Interviewer: The target is a SnoaL-like domain-containing protein from Veronia, possibly just one domain of it.

Target sequence: MSVQKAVQEENIALINTFFSLLAKRDILSLTEIASPEIIWHQPGENRFSGSHNGIMEVGMMMASMLTITQDNLDITPMANPMANNDLVSIPVRFEAKVEDKELTREGTDIFRVADGKIVEVWSFSSNQDEIDDFWAEIPNTTSIP

Starting binder sequence: MRRSSEELDEVADFFFDKMLDDMERNARSLDELDRIYRRYRRLAGGDAMLIEVARRAYRIVERRLRRRGR

Here is the predicted structure of the unmutated complex.
């Protein structure tokens, strides 16, 4: 197996690990597979939109998304990850249900990997306006579990 | 699937340590501390636990800066 093919297989395995950890809501383990210099680009015009820089900001984004949806948020693969050199693309399904509000949408995440760590991510949605509306309709949480 | 109370405590401790370290290293004045704190409030996205963690770190560094007359 060529060096390039081996690296691509390692990158695919890393993204599979990412979604396995995300399914467990294991934010702390997720920070261990990300670069300290990670940048996550969220699309749209909602409270989570924009570039999140570093483990703390990306981790806070993920933690807050889970908290304000009361852990009723799932982002799951729709296909195996697909590598092209240092990039890994994967179609995903975004599912959230809070109270009487629910949303299911498809999208794609593109991950850039370097030295066995996730260094940059771009998230895409098939209908970003509906995602934006969903987040806008959820009030801030005032409760601590 | 809901995260356990223990998992949430570990997450809270992680963010508290990171916020405290960031504030101690990067805030030389109350104005700088306020800017860092406001950023964390925005990033918390309405999560009351993360907001309280940020507030706890803020109060520690605020007290230290006031003692130094900043």

All structures and binding outcomes here are computed, and none is measured in an assay.

What happens when the binder's Asp47 goes to Glu?

Designer: Predicted binding is reduced. In the parent, this loop residue rests against the target's Ser64 and Thr67 and hydrogen-bonds to Thr67. Glu keeps the bond but leaves Ser64, so its extra length may fit poorly. The binder's Arg3 also loses several contacts. We keep Asp.

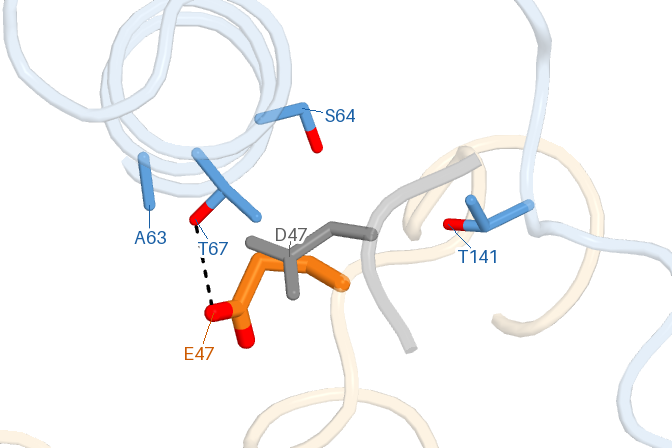
Asp47 to Glu near Ala63, Ser64, Thr67 and Thr141, with the old side chain gray, the new one orange and target residues blue. Only one of the repeated predictions is pictured each time, with dashes for its possible hydrogen bonds; a bond that most other predictions lack is treated as absent in the text.

Interviewer: What about Lys18 to Val, in the first helix?

Designer: Predicted affinity decreases sharply. Lys18 lies against the target's Met56, whereas the variant has no reliable binding pose. Short, branched Val may lack the reach, and it also favors a helix less.

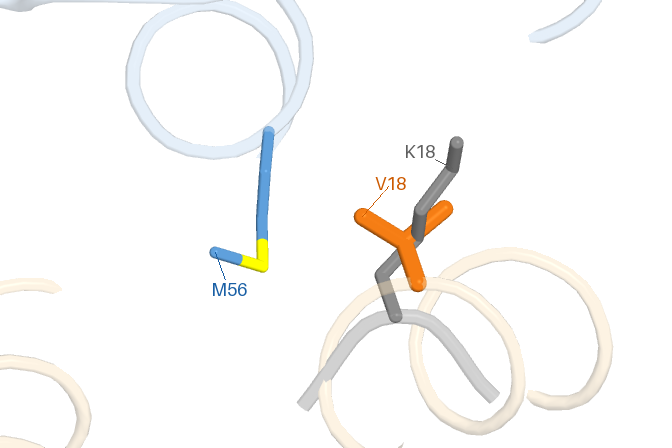
Lys18 to Val beside the target's Met56.

Interviewer: And Phe15 to Gln, on the same helix?

Designer: Predicted binding is greatly reduced. The Phe ring covers the target's Met56, Gly59 and Met60, and with Gln no dependable pose emerges. A polar amide is probably a poor partner for this greasy surface.

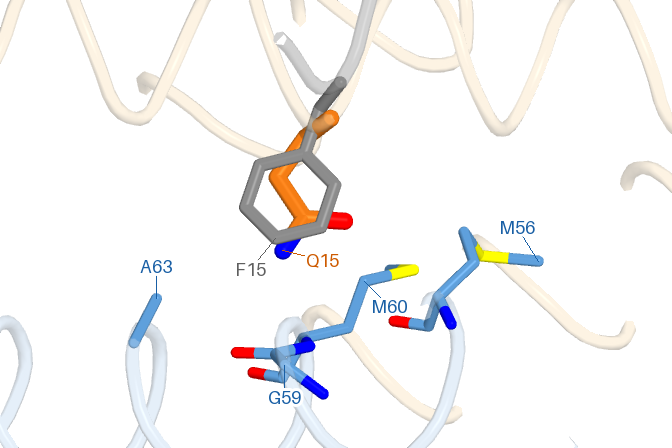
Phe15 to Gln by the target's Met56, Gly59, Met60 and Ala63.

Interviewer: How does Leu8 to Val fare?

Designer: Predicted binding is essentially unchanged. Neither side chain at this first-helix position touches the target consistently. Elsewhere, the binder's Glu10 meets the target's Leu28 and the binder's Arg3 sheds some contacts, with little net effect. The parent stays.

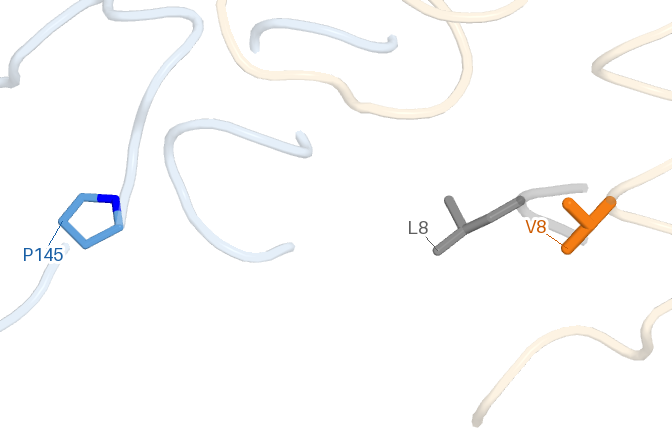
Leu8 to Val, shown with the target's Pro145.

Interviewer: Take Asp22 to Glu.

Designer: Predicted affinity stays about level. Asp22, in the first helix, only grazes the target's Met56, and Glu keeps the charge without finding a steady partner. A backbone hydrogen bond from the binder's Gly46 to the target's Thr141 disappears at no evident cost. Asp remains.

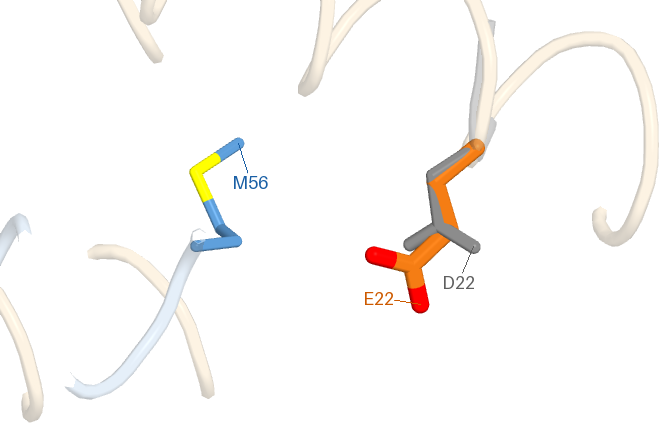
Asp22 to Glu near the target's Met56.

Interviewer: What does Arg3 to Ile do, in the N-terminal loop?

Designer: It reduces predicted binding. Arg3 lies along the target's Arg25 and Leu66, hydrogen-bonds to Thr67 and forms a salt bridge with Asp71. Uncharged Ile holds none of these. The binder's Arg2 takes over the salt bridge but sits near the like-charged Arg25, which may limit the compensation.

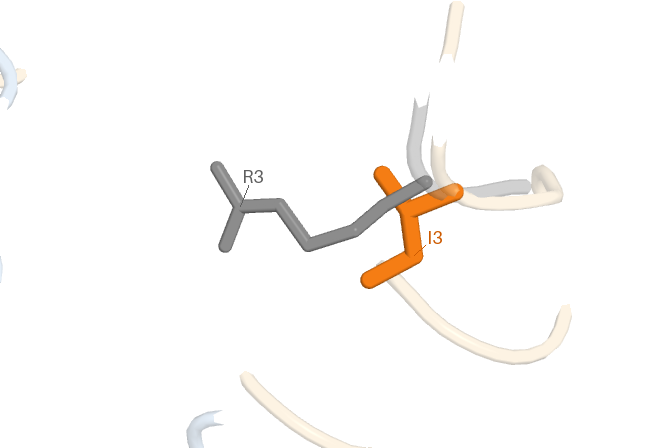
Arg3 to Ile, with the old binder laid onto the new pose and no target residue close enough to draw.

Interviewer: And the replacement of Met19 by Tyr?

Designer: There is a large decrease in predicted affinity. Met19, in the first helix, nestles against the target's Met60, while the Tyr variant cannot be placed with confidence. Flexible methionine can mold itself to a neighbor, and a rigid, bulky ring may not fit.

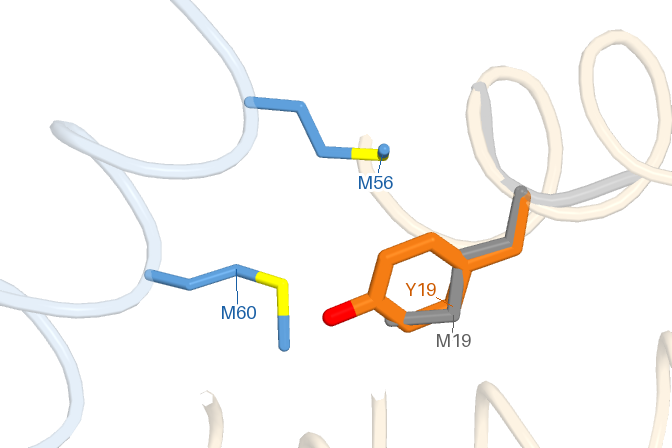
Met19 to Tyr by the target's Met56 and Met60, with the variant laid onto the earlier design's pose.

Interviewer: In the second helix, what comes of Ala44 to Met?

Designer: Predicted binding is reduced. Met keeps Ala's backbone hydrogen bond to the target's Ser64 and adds contact with Met60. However, the pose shifts, and the binder's Arg3 loses the target's Arg25, Leu66 and Thr67. Making room for the larger side chain seems to cost more than it gains.

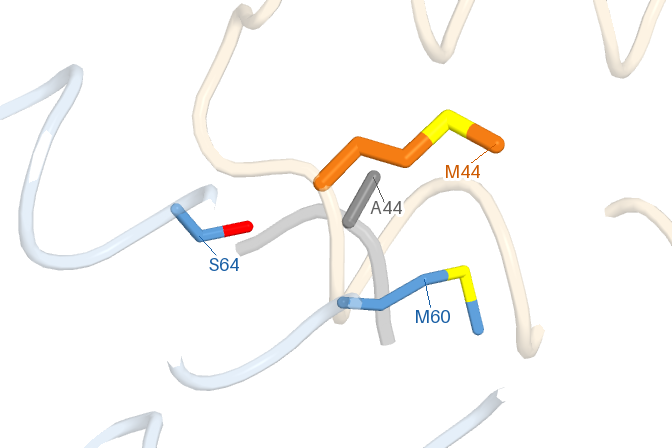
Ala44 to Met beside the target's Met60 and Ser64.

Interviewer: Staying on that helix, Arg41 to His?

Designer: Predicted binding is improved. Arg41 has no steady partner, whereas His settles against Thr142 and Ile144 in the target's C-terminal loop. A compact ring plausibly suits that surface better than a long, charged chain. The binder's Gly46 loses its bond to the target's Thr141, but this variant becomes the parent.

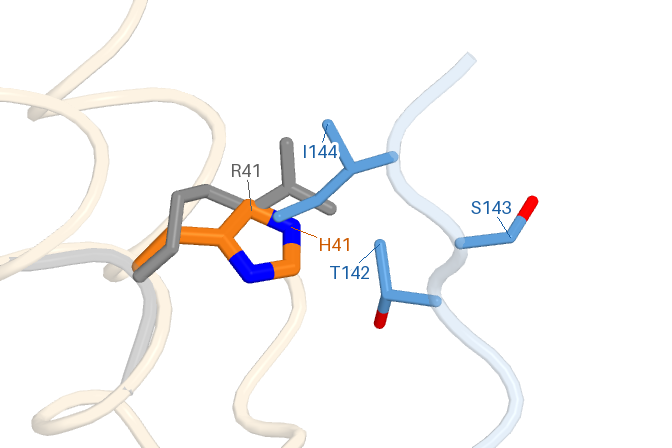
Arg41 to His by the target's Thr142, Ser143 and Ile144.

Interviewer: Back on the first helix, how about Phe14 to Trp?

Designer: Predicted affinity increases. Phe touches the target's Leu28 and Thr31; Trp keeps both and extends to Ile55 and Met56. The broader ring likely covers more of this mostly nonpolar patch. The binder's Phe15 also gains the target's Ala63, while the binder's Ile51 loses the target's Thr142. The new parent carries Trp14 and His41.

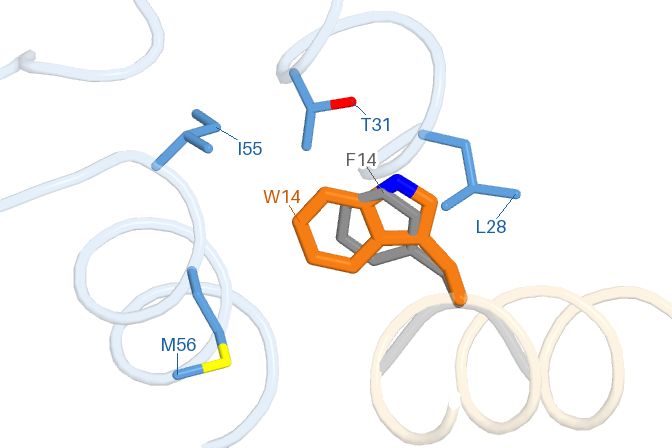
Phe14 to Trp against the target's Leu28, Thr31, Ile55 and Met56.

Interviewer: Next door, what about Phe15 to Ala?

Designer: That decreases predicted affinity. Ala is too short to retain the ring's contacts with the target's Met56, Gly59, Met60 and Ala63. The binder's Trp14 and Tyr40 pick up Gly59 and Met60 respectively, which may partly fill the gap.

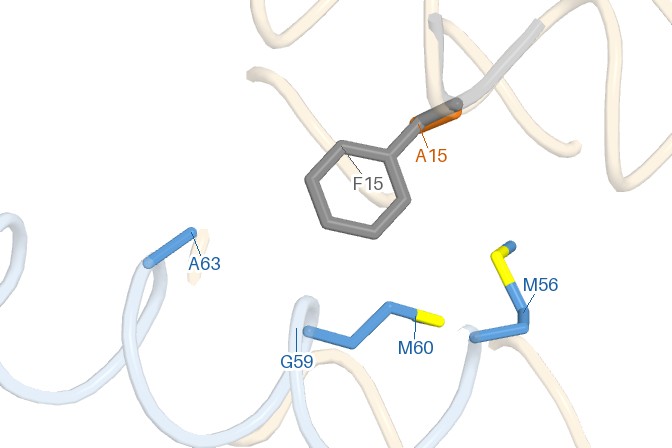
Phe15 to Ala by the target's Met56, Gly59, Met60 and Ala63.

Interviewer: And Phe15 to Tyr?

Designer: Predicted binding is reduced by a wide margin. Tyr still touches the target's Met56 and Met60 and hydrogen-bonds to the backbone of Gly59 and Met60, but it no longer lies against Gly59 or Ala63. The binder's loop at Gly45 and Asp47 loses contacts too. Taken with Gln and Ala, this suggests the site needs nonpolar bulk and accommodates a polar tip badly.

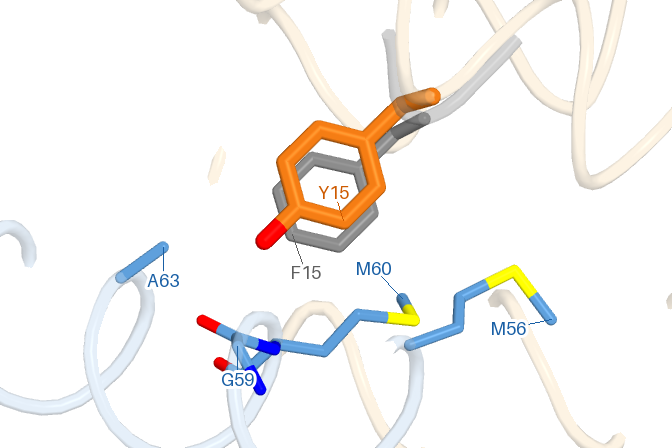
Phe15 to Tyr by the target's Met56, Gly59, Met60 and Ala63.

Interviewer: What follows from Asp47 to Pro?

Designer: Predicted affinity decreases steeply. Pro still sits against the target's Ser64 and Thr67 but has no side-chain group to hydrogen-bond with Thr67. The binder's Arg3 loses its hold on Thr67 and Leu66 as well. The missing bond probably matters, and Pro may also constrain the loop.

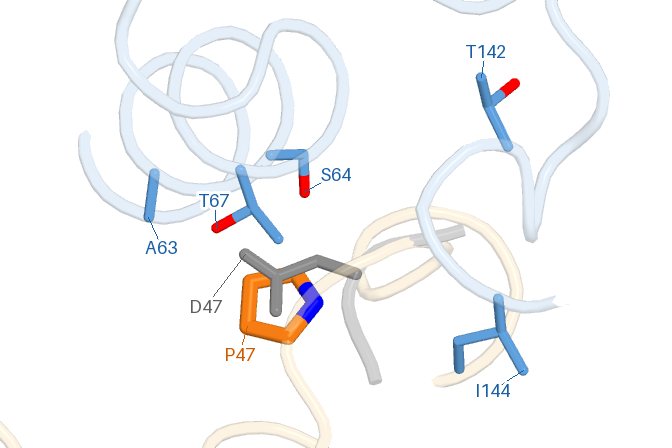
Asp47 to Pro near the target's Ala63, Ser64, Thr67, Thr142 and Ile144.

Interviewer: How does Leu43 to Lys turn out, in the second helix?

Designer: It improves predicted binding. Lys preserves Leu's contacts with the target's Glu57 and Met60 and adds a hydrogen bond to the backbone of the target's Ser51. Its hydrocarbon stem appears to stand in for Leu while its amine reaches a new partner. Lys43 joins Trp14 and His41 in the parent.

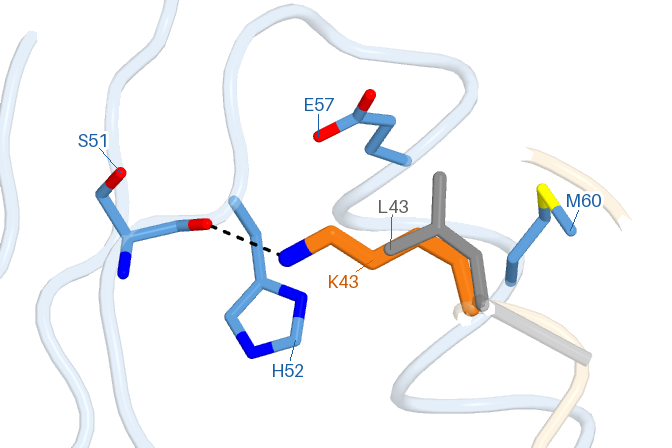
Leu43 to Lys among the target's Ser51, His52, Glu57 and Met60.

Interviewer: And Glu52 to Asp, in the binder's third helix?

Designer: Predicted binding is effectively unchanged. Neither acid makes lasting contact with the target, so side-chain length seems unimportant here. We keep Glu.

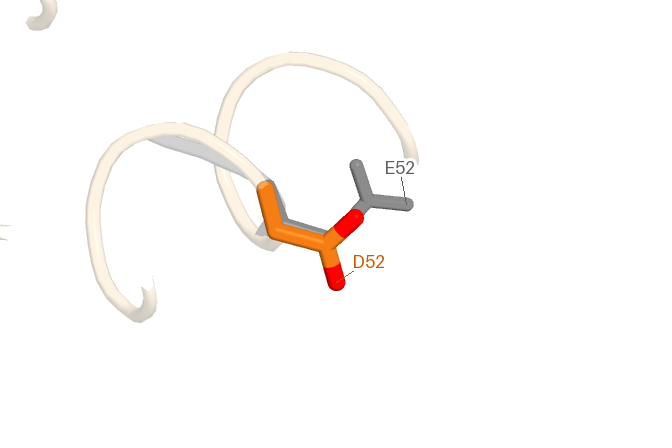
Glu52 to Asp, with no target residue close enough to draw.

Interviewer: What about Glu7 to Asp?

Designer: Again, predicted affinity hardly moves. This first-helix position has no steady target partner before or after, and its charge is conserved. The parent stands.

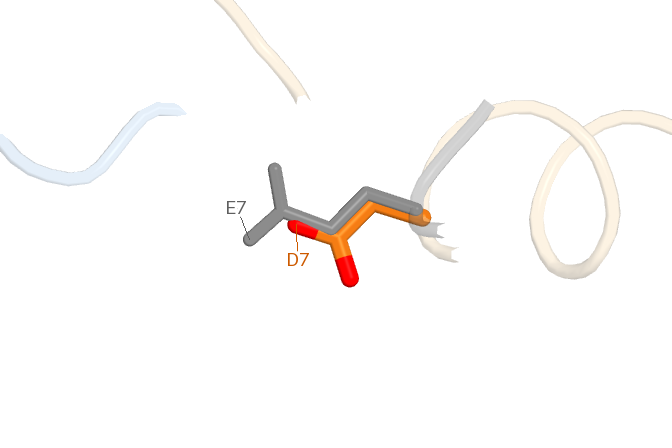
Glu7 to Asp, with no target residue near enough to show.

Interviewer: Does Tyr37 to Arg make a difference?

Designer: Predicted binding is about the same. Neither residue engages the target from this spot on the second helix. The binder's His41 slips off the target's Thr142 without a clear penalty. Tyr stays.

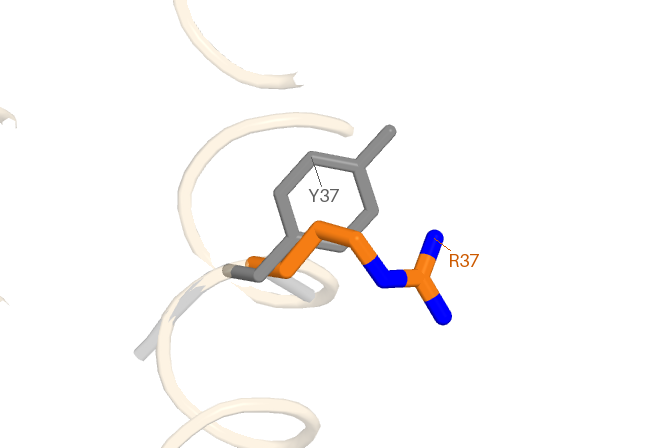
Tyr37 to Arg, with no target residue within drawing range.

Interviewer: What happens with Asp47 to Ser?

Designer: Predicted binding is strongly reduced. Ser keeps touching the target's Ser64 and Thr67 but misses the hydrogen bond to Thr67, and the binder's Met1 and Arg3 lose contacts. Glu, which keeps that bond, suffers less than Ser or Pro, suggesting that a carboxylate matters here and that Asp has the best length.

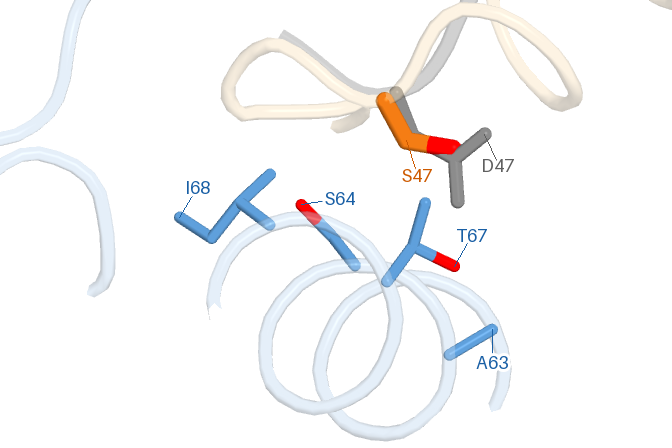
Asp47 to Ser near the target's Ala63, Ser64, Thr67 and Ile68.

Interviewer: And Arg2 to Lys?

Designer: It leaves predicted affinity roughly unchanged. In the N-terminal loop, Arg2 only brushes the target's Gln70 and Asp71. Lys hydrogen-bonds to the Gln70 backbone, while the binder's His41 loses the target's Thr142. With no net gain, we keep Arg.

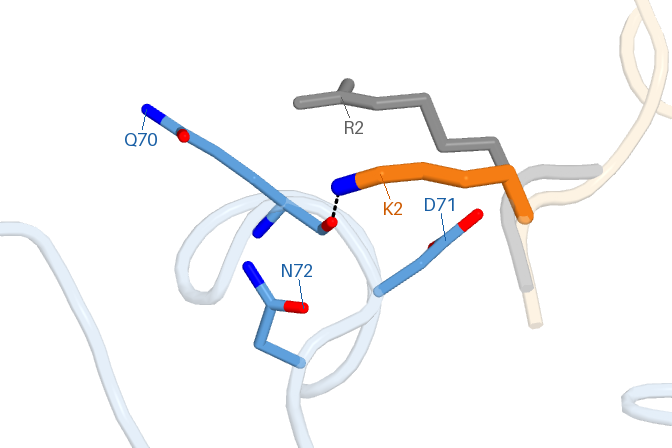
Arg2 to Lys near the target's Gln70, Asp71 and Asn72.

Interviewer: Which design comes out best overall?

Designer: The one combining Arg41 to His, Phe14 to Trp and Leu43 to Lys. Its predicted binding is greatly improved over the start, and its interface is modelled with confidence.

Final binder sequence: MRRSSEELDEVADWFFDKMLDDMERNARSLDELDRIYRRYHRKAGGDAMLIEVARRAYRIVERRLRRRGR

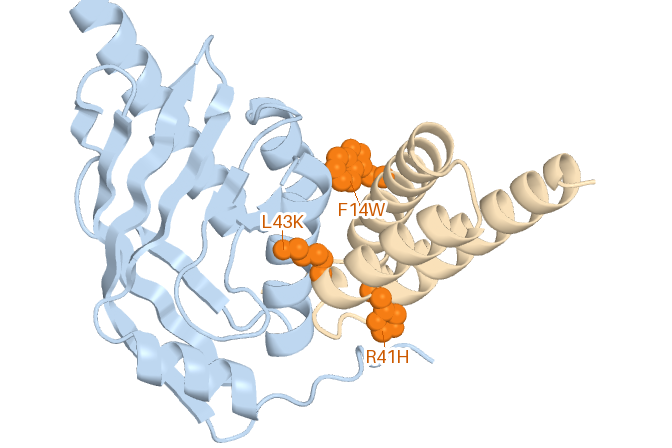
The whole final complex, with the target pale blue, the binder pale orange and side chains that differ from the start as orange spheres.

Interviewer: What does this target want from a binder?

Designer: The predictions favor nonpolar coverage of the target's Leu28, Ile55, Met56, Gly59, Met60 and Ala63. The binder supplies it with a broad ring at Trp14, a ring without a polar tip at Phe15, and long, flexible chains at Lys18 and Met19.

Around that core, they favor Asp47 bonding to the target's Thr67, Arg3 pairing with its Asp71, Lys43 reaching its Ser51 backbone, and His41 lying against its Thr142 and Ile144. Binder positions 2, 7, 8, 22, 37 and 52 tolerate the replacements tried.

They argue against polar or tiny side chains at binder position 15, short branching at 18, a bulky ring at 19, a larger residue at 44, and giving up Arg3 or Asp47. An added contact is favored only when the surrounding fit appears to survive.